# A minibinder against a BrnT family toxin

A tyrosine on a strand of this bacterial BrnT family toxin stood at the heart of the binding site, between a leucine-rich edge strand and the C-terminal helix. The binder, a 77-residue miniprotein, laid its second helix over that tyrosine, paired its first strand with the target's edge strand, and set its first helix against a largely polar patch.

Target sequence: MLNLNKITGFDWDAGNSRKSEEKHGVSQAEAEQVFFNDPLLLLLDDKHSRKETRYHAYGKTNDGRKLHITFTLRETDTRIRVISARDMHRKEKMIYDKA

Starting binder: SKKKKSAEDAEEEEQDPEYQEWSEDNMMAQADYIRENGKNLPPGVKRIKAVRVDGKGRVLSVMYITEDGEIIQELFQ

The predicted pose of the binder on its target:
């Protein structure tokens, strides 16, 4: 279960470390910042049966860039592994701004 | 090749209009919760840090940040 108190860091390796930067211009630092800024909207993605539970985060970087992050948890739910990071779509930003 | 990366799978799912609507409905539930409850915080809490919902817009938990920077989670059943 996702519990931010148990998170000790992020899981980056060659498999995920540059994908979002190359595709969407989102750096590792920007993706990580989302989890430290407010507000943070967290959605459990249970639409499909998966080996690893997938989550979505909507939040801001330190500079106010509004991102959507798809992630899973590793190391017995203590590390965040980012699967994808991108800018919010227009409608997502409109919803997020009302929080 | 079956080396399709998880990021590509996630992004393909997001192209589905039903998935987009589901995601947007759940974002709205979270935003509404924060707006409606951000003025009546428990003692010692600075603000709502995060709101987690199930795929039907029901609030599962709220995470607060305290004046000391600790995260406290309230679970709903």

All structures and binding changes described here were predicted by computation, and none was observed in an experiment.

## E11→K

Computed binding went down when E11, in the binder's first helix, became lysine. The glutamate had formed a salt bridge with target K23 and hydrogen bonds with target H24 and S84. The mutant could not be placed reliably, so its contacts were unknown, but a positive charge facing K23 probably turned attraction into repulsion. E11 was retained.

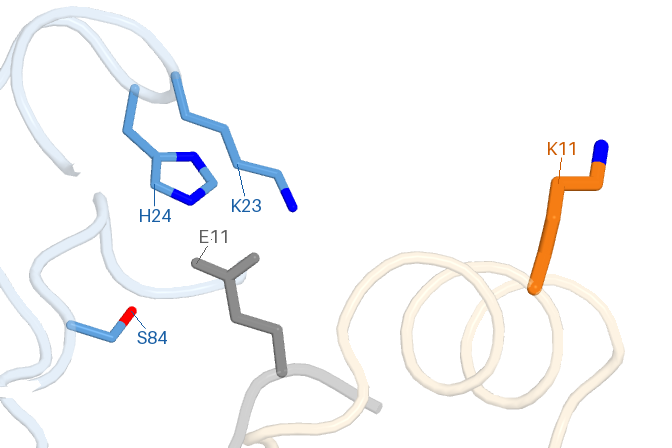
E11→K laid onto the earlier design's pose, with the old side chain gray, the new one orange, and target K23, H24 and S84 blue. Here and below, any dashes link polar atoms that lie close in one sampled model; the text follows the consensus of the predictions, so the two can differ.

## R47→Y

Tyrosine at position 47, in the binder's first strand, left the prediction essentially unchanged. The arginine's salt bridge with target D38 gave way to a hydrogen bond with the same residue, while binder Y19 lost its hydrogen bond to target D45. D38 apparently accepted either partner, and the arginine stayed.

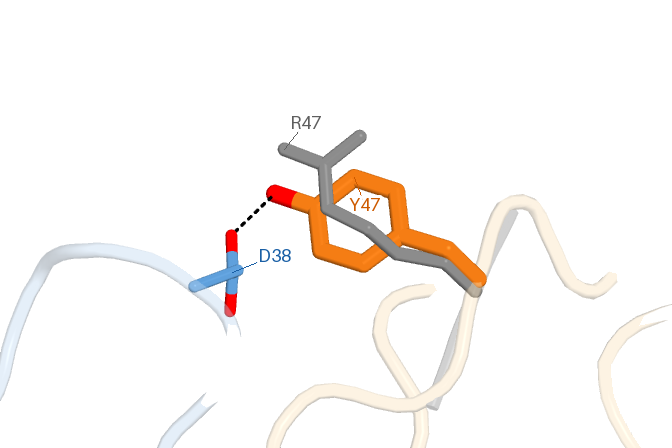
R47→Y beside target D38.

## M27→W

The M27→W mutant underperformed badly in silico and was dropped. From the binder's second helix, methionine had nestled among target Y58 (the central tyrosine), E92, I95 and Y96. No trustworthy arrangement emerged with tryptophan, whose rigid rings were probably too bulky for a hollow that suited a flexible chain.

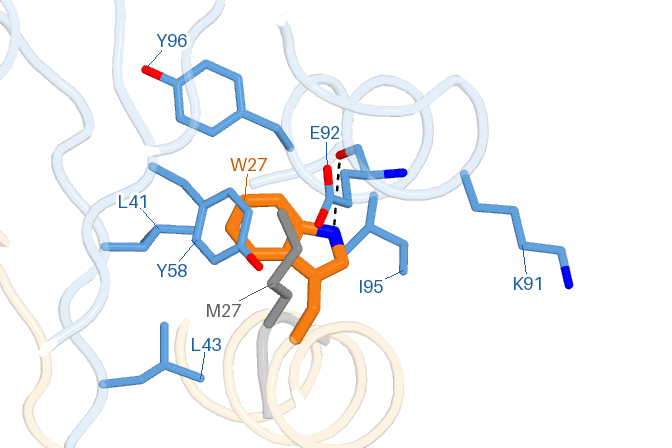
M27→W among target L41, L43, Y58, K91, E92, I95 and Y96.

## E24→Y and I71→Q

Together, E24→Y and I71→Q brought a large predicted gain, and this mutant became the best design so far. In the binder's second helix, E24 had rested against target K91 and I95, forming a salt bridge with the lysine. Tyrosine gave up that bridge but lay across K91, E92 and I95. In the third strand, Q71 kept a backbone hydrogen bond to target N5 and exchanged isoleucine's packing against target L4 and N5 for a further hydrogen bond to N5.

Elsewhere, binder E11, K49 and M63 gained packing against target H24, D38 and N5 respectively, and binder Y19 lost its bond to target D45. An aromatic ring covering the target's helix may have helped, as may an amide paired with asparagine, but neither substitution was tested alone.

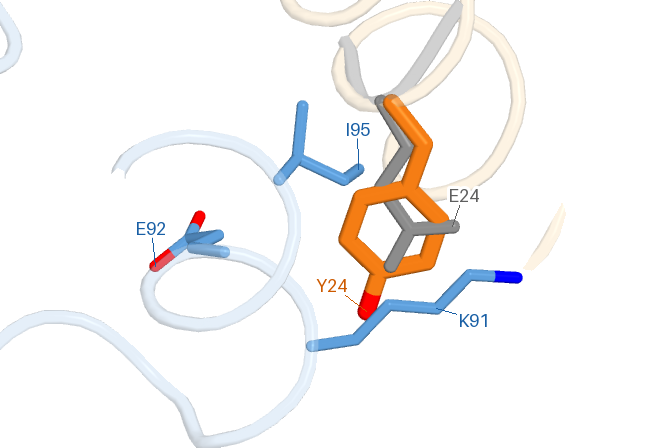
E24→Y against target K91, E92 and I95.

## V51→S

The predicted effect of V51→S was negative, so valine stayed. This residue of the binder's first strand kept its backbone hydrogen bonds with target L40 and L42, and only the contact of binder M63 with target N5 disappeared. The contacts thus explained little. Serine is less hydrophobic than valine and less inclined to form strands, and either difference could have mattered.

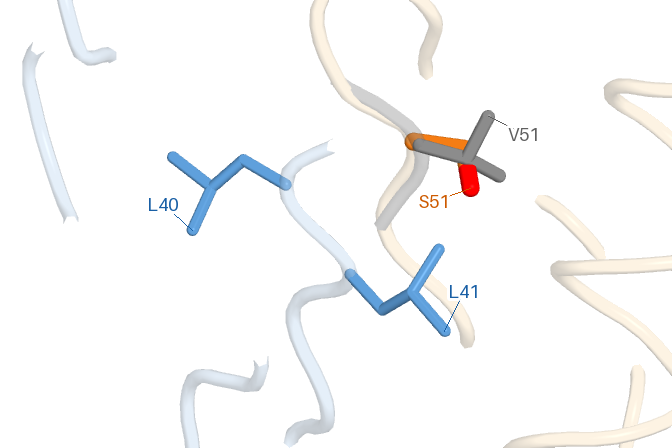
V51→S beside target L40 and L41.

## V51→H and R52→V

The mutant combining V51→H and R52→V came out far behind in the prediction and was discarded. Binder V51 had paired with target L40 and L42, while R52 had leaned against target L2 and L42. The new complex was too uncertain to interpret. A bulkier, more polar histidine may have disturbed the strand pairing, although its effect could not be separated from that of the new valine.

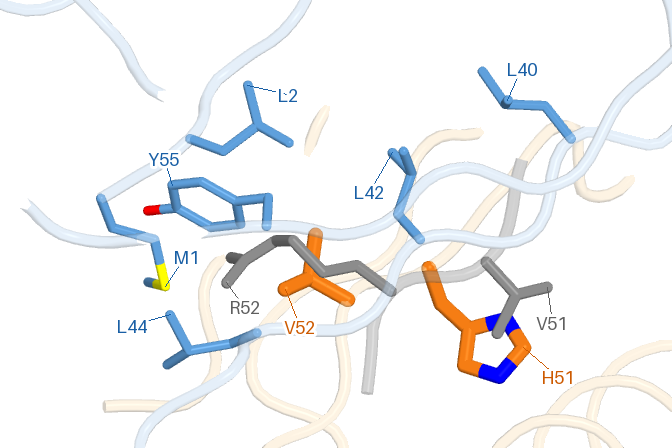
V51→H and R52→V with target M1, L2, L40, L42, L44 and Y55.

## R52→I

Computed binding held level with R52→I, which was not adopted. Isoleucine touched target L2 and L42 just as arginine had, suggesting that these leucines needed a hydrocarbon surface more than a charge. Hydrogen bonds shifted elsewhere, with binder Y19 regaining target D45 and binder K49 losing the backbone of target F35.

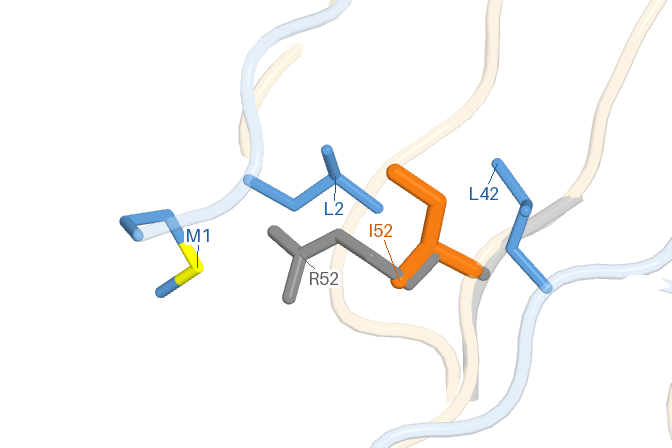
R52→I near target M1, L2 and L42.

## K49→R

With K49→R, computed binding went up, giving a new best design so far. In the binder's first strand, lysine had hydrogen-bonded to the backbone of target F35 and N37, touched D38 and paired with L40. Arginine preserved all of this and also reached target F36, though binder M63 lost contact with target N5. Its broad, flat guanidinium group plausibly fitted the backbone carbonyls at this helix end better.

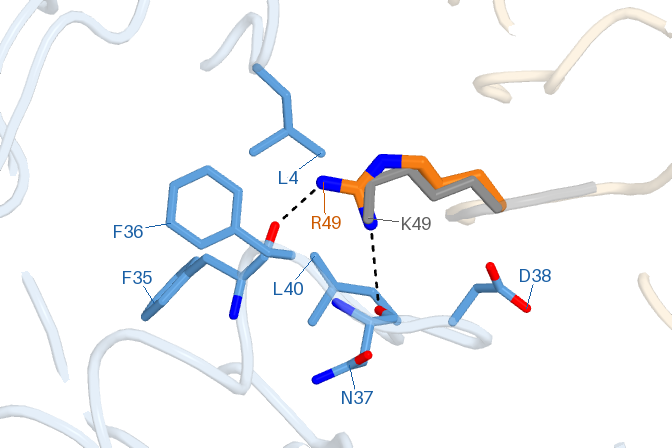
K49→R with target L4, F35, F36, N37, D38 and L40.

## Q30→M

The Q30→M mutant outperformed the best design so far in silico and took its place. From the binder's second helix, glutamine had touched target L41 and hydrogen-bonded to the backbone of L42. Methionine surrendered that bond and settled against both leucines, so a nonpolar chain seemed the better match for this greasy strand.

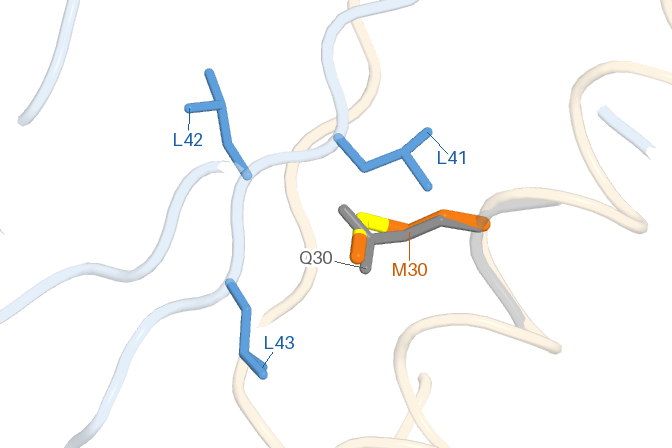
Q30→M against target L41, L42 and L43.

## R52→Q

R52→Q produced neither a predicted gain nor a loss, and arginine remained. Glutamine stayed against target L42 and replaced packing against target L2 with a hydrogen bond to its backbone. Among other shifts, binder E14 switched its hydrogen bond from target T70 to H68.

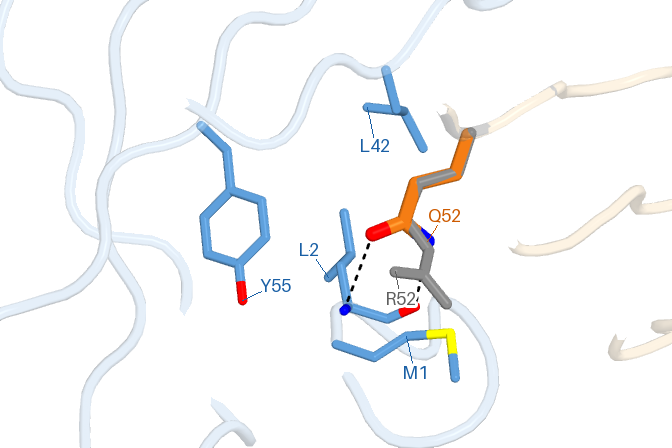
R52→Q near target M1, L2, L42 and Y55.

## A31→D

A large predicted loss followed A31→D, which was rejected. The alanine, in the binder's second helix, had sat against A99, the target's last residue. Aspartate added contact with target K98 and a hydrogen bond to the A99 backbone, but binder R35 lost its bond to the K98 backbone. The cost of confining a carboxylate near the target's C-terminus probably outweighed the new contacts.

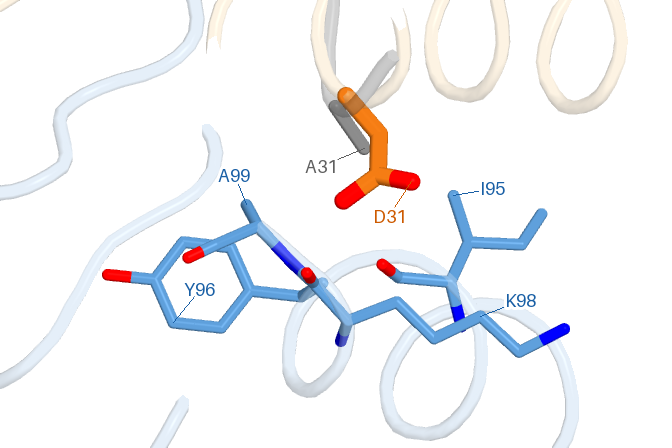
A31→D beside target I95, Y96, K98 and A99.

## K56→H

The predicted effect of K56→H, in a binder loop, was neutral. Lysine had only grazed target D46, whereas histidine hydrogen-bonded to it. Such a peripheral bond may do little more than replace one with water. The lysine was kept.

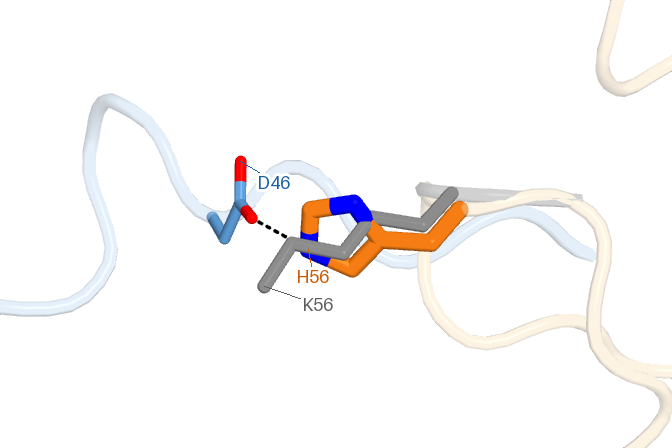
Binder K56→H beside target D46.

## A10→V

The A10→V mutant drew level in the prediction and was set aside. In the binder's first helix, alanine had lain just within reach of target R54, T70 and I83. Valine made firmer contact with T70, but binder E14 lost its hydrogen bond to that threonine, perhaps cancelling any benefit.

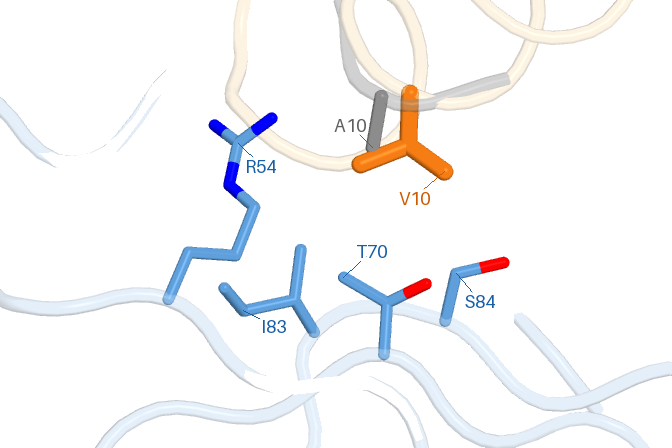
A10→V among target R54, T70, I83 and S84.

## Y19→F

Computed binding scarcely moved with Y19→F, in the binder's second helix. Removing the hydroxyl turned a hydrogen bond with target H56 into ring packing, and binder S23 lost its bond to target Y58. The hydroxyl appeared dispensable, but tyrosine was carried forward.

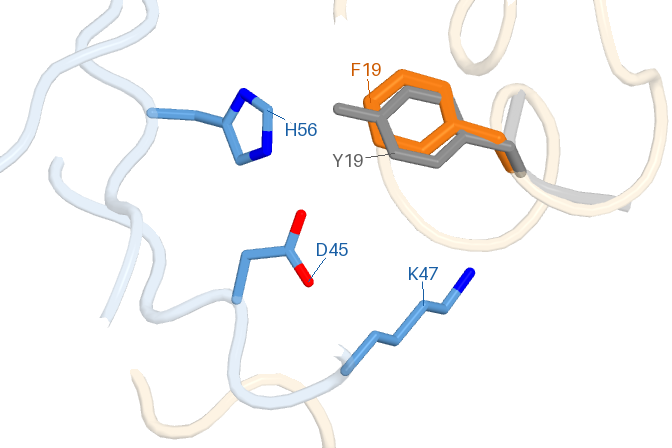
Y19→F with target D45, K47 and H56.

## N26→L

N26→L made no appreciable difference in silico and was not kept. Both side chains reached from the binder's second helix to target L43. Binder G55 gained backbone hydrogen bonds with target L44 and D46, while binder W22, S23 and M27 lost contacts with target H56, Y58 and I95 respectively, possibly an even trade.

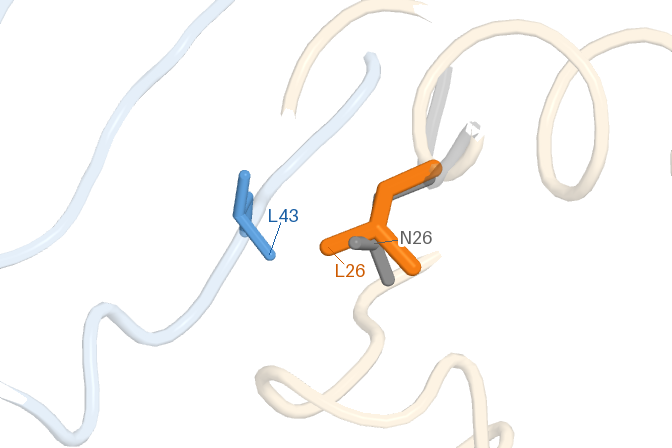
N26→L against target L43.

## R52→L

The prediction put R52→L on a par with the best design so far, which stood. Leucine kept the contacts with target L2 and L42 and extended to M1, L43 and Y55. Hydrogen bonds were both gained and lost elsewhere, and the wider contact brought no computed advantage.

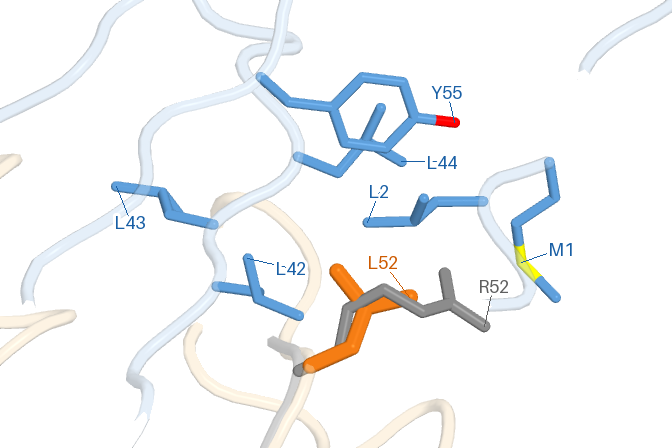
R52→L among target M1, L2, L42, L43, L44 and Y55.

## The final design

The best design overall carried E24→Y, Q30→M, K49→R and I71→Q. It came out far ahead of the starting binder in the prediction, with a confidently modelled interface.

Final binder: SKKKKSAEDAEEEEQDPEYQEWSYDNMMAMADYIRENGKNLPPGVKRIRAVRVDGKGRVLSVMYITEDGEQIQELFQ

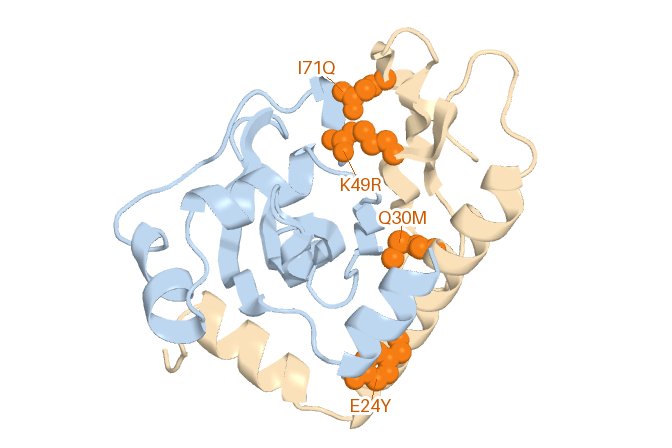
The final complex, with the target pale blue, the binder pale orange and the substituted side chains as orange spheres.

## What this target wants from a binder

The predictions favored a binder strand paired with target L40, L42 and L44 through positions 49, 51 and 53, with arginine at 49 and valine at 51. On the binder's second helix, they favored flexible nonpolar methionines at 27 and 30 and a small alanine at 31. Tyrosine at 24 and glutamine at 71 were favored as a pair, and glutamate at 11 suited the polar patch around target K23.

They disfavored lysine at binder position 11, tryptophan at 27, aspartate at 31 and serine at 51. Positions 10, 19, 26, 47, 52 and 56 tolerated the single substitutions tried, and added contacts there did not raise predicted binding.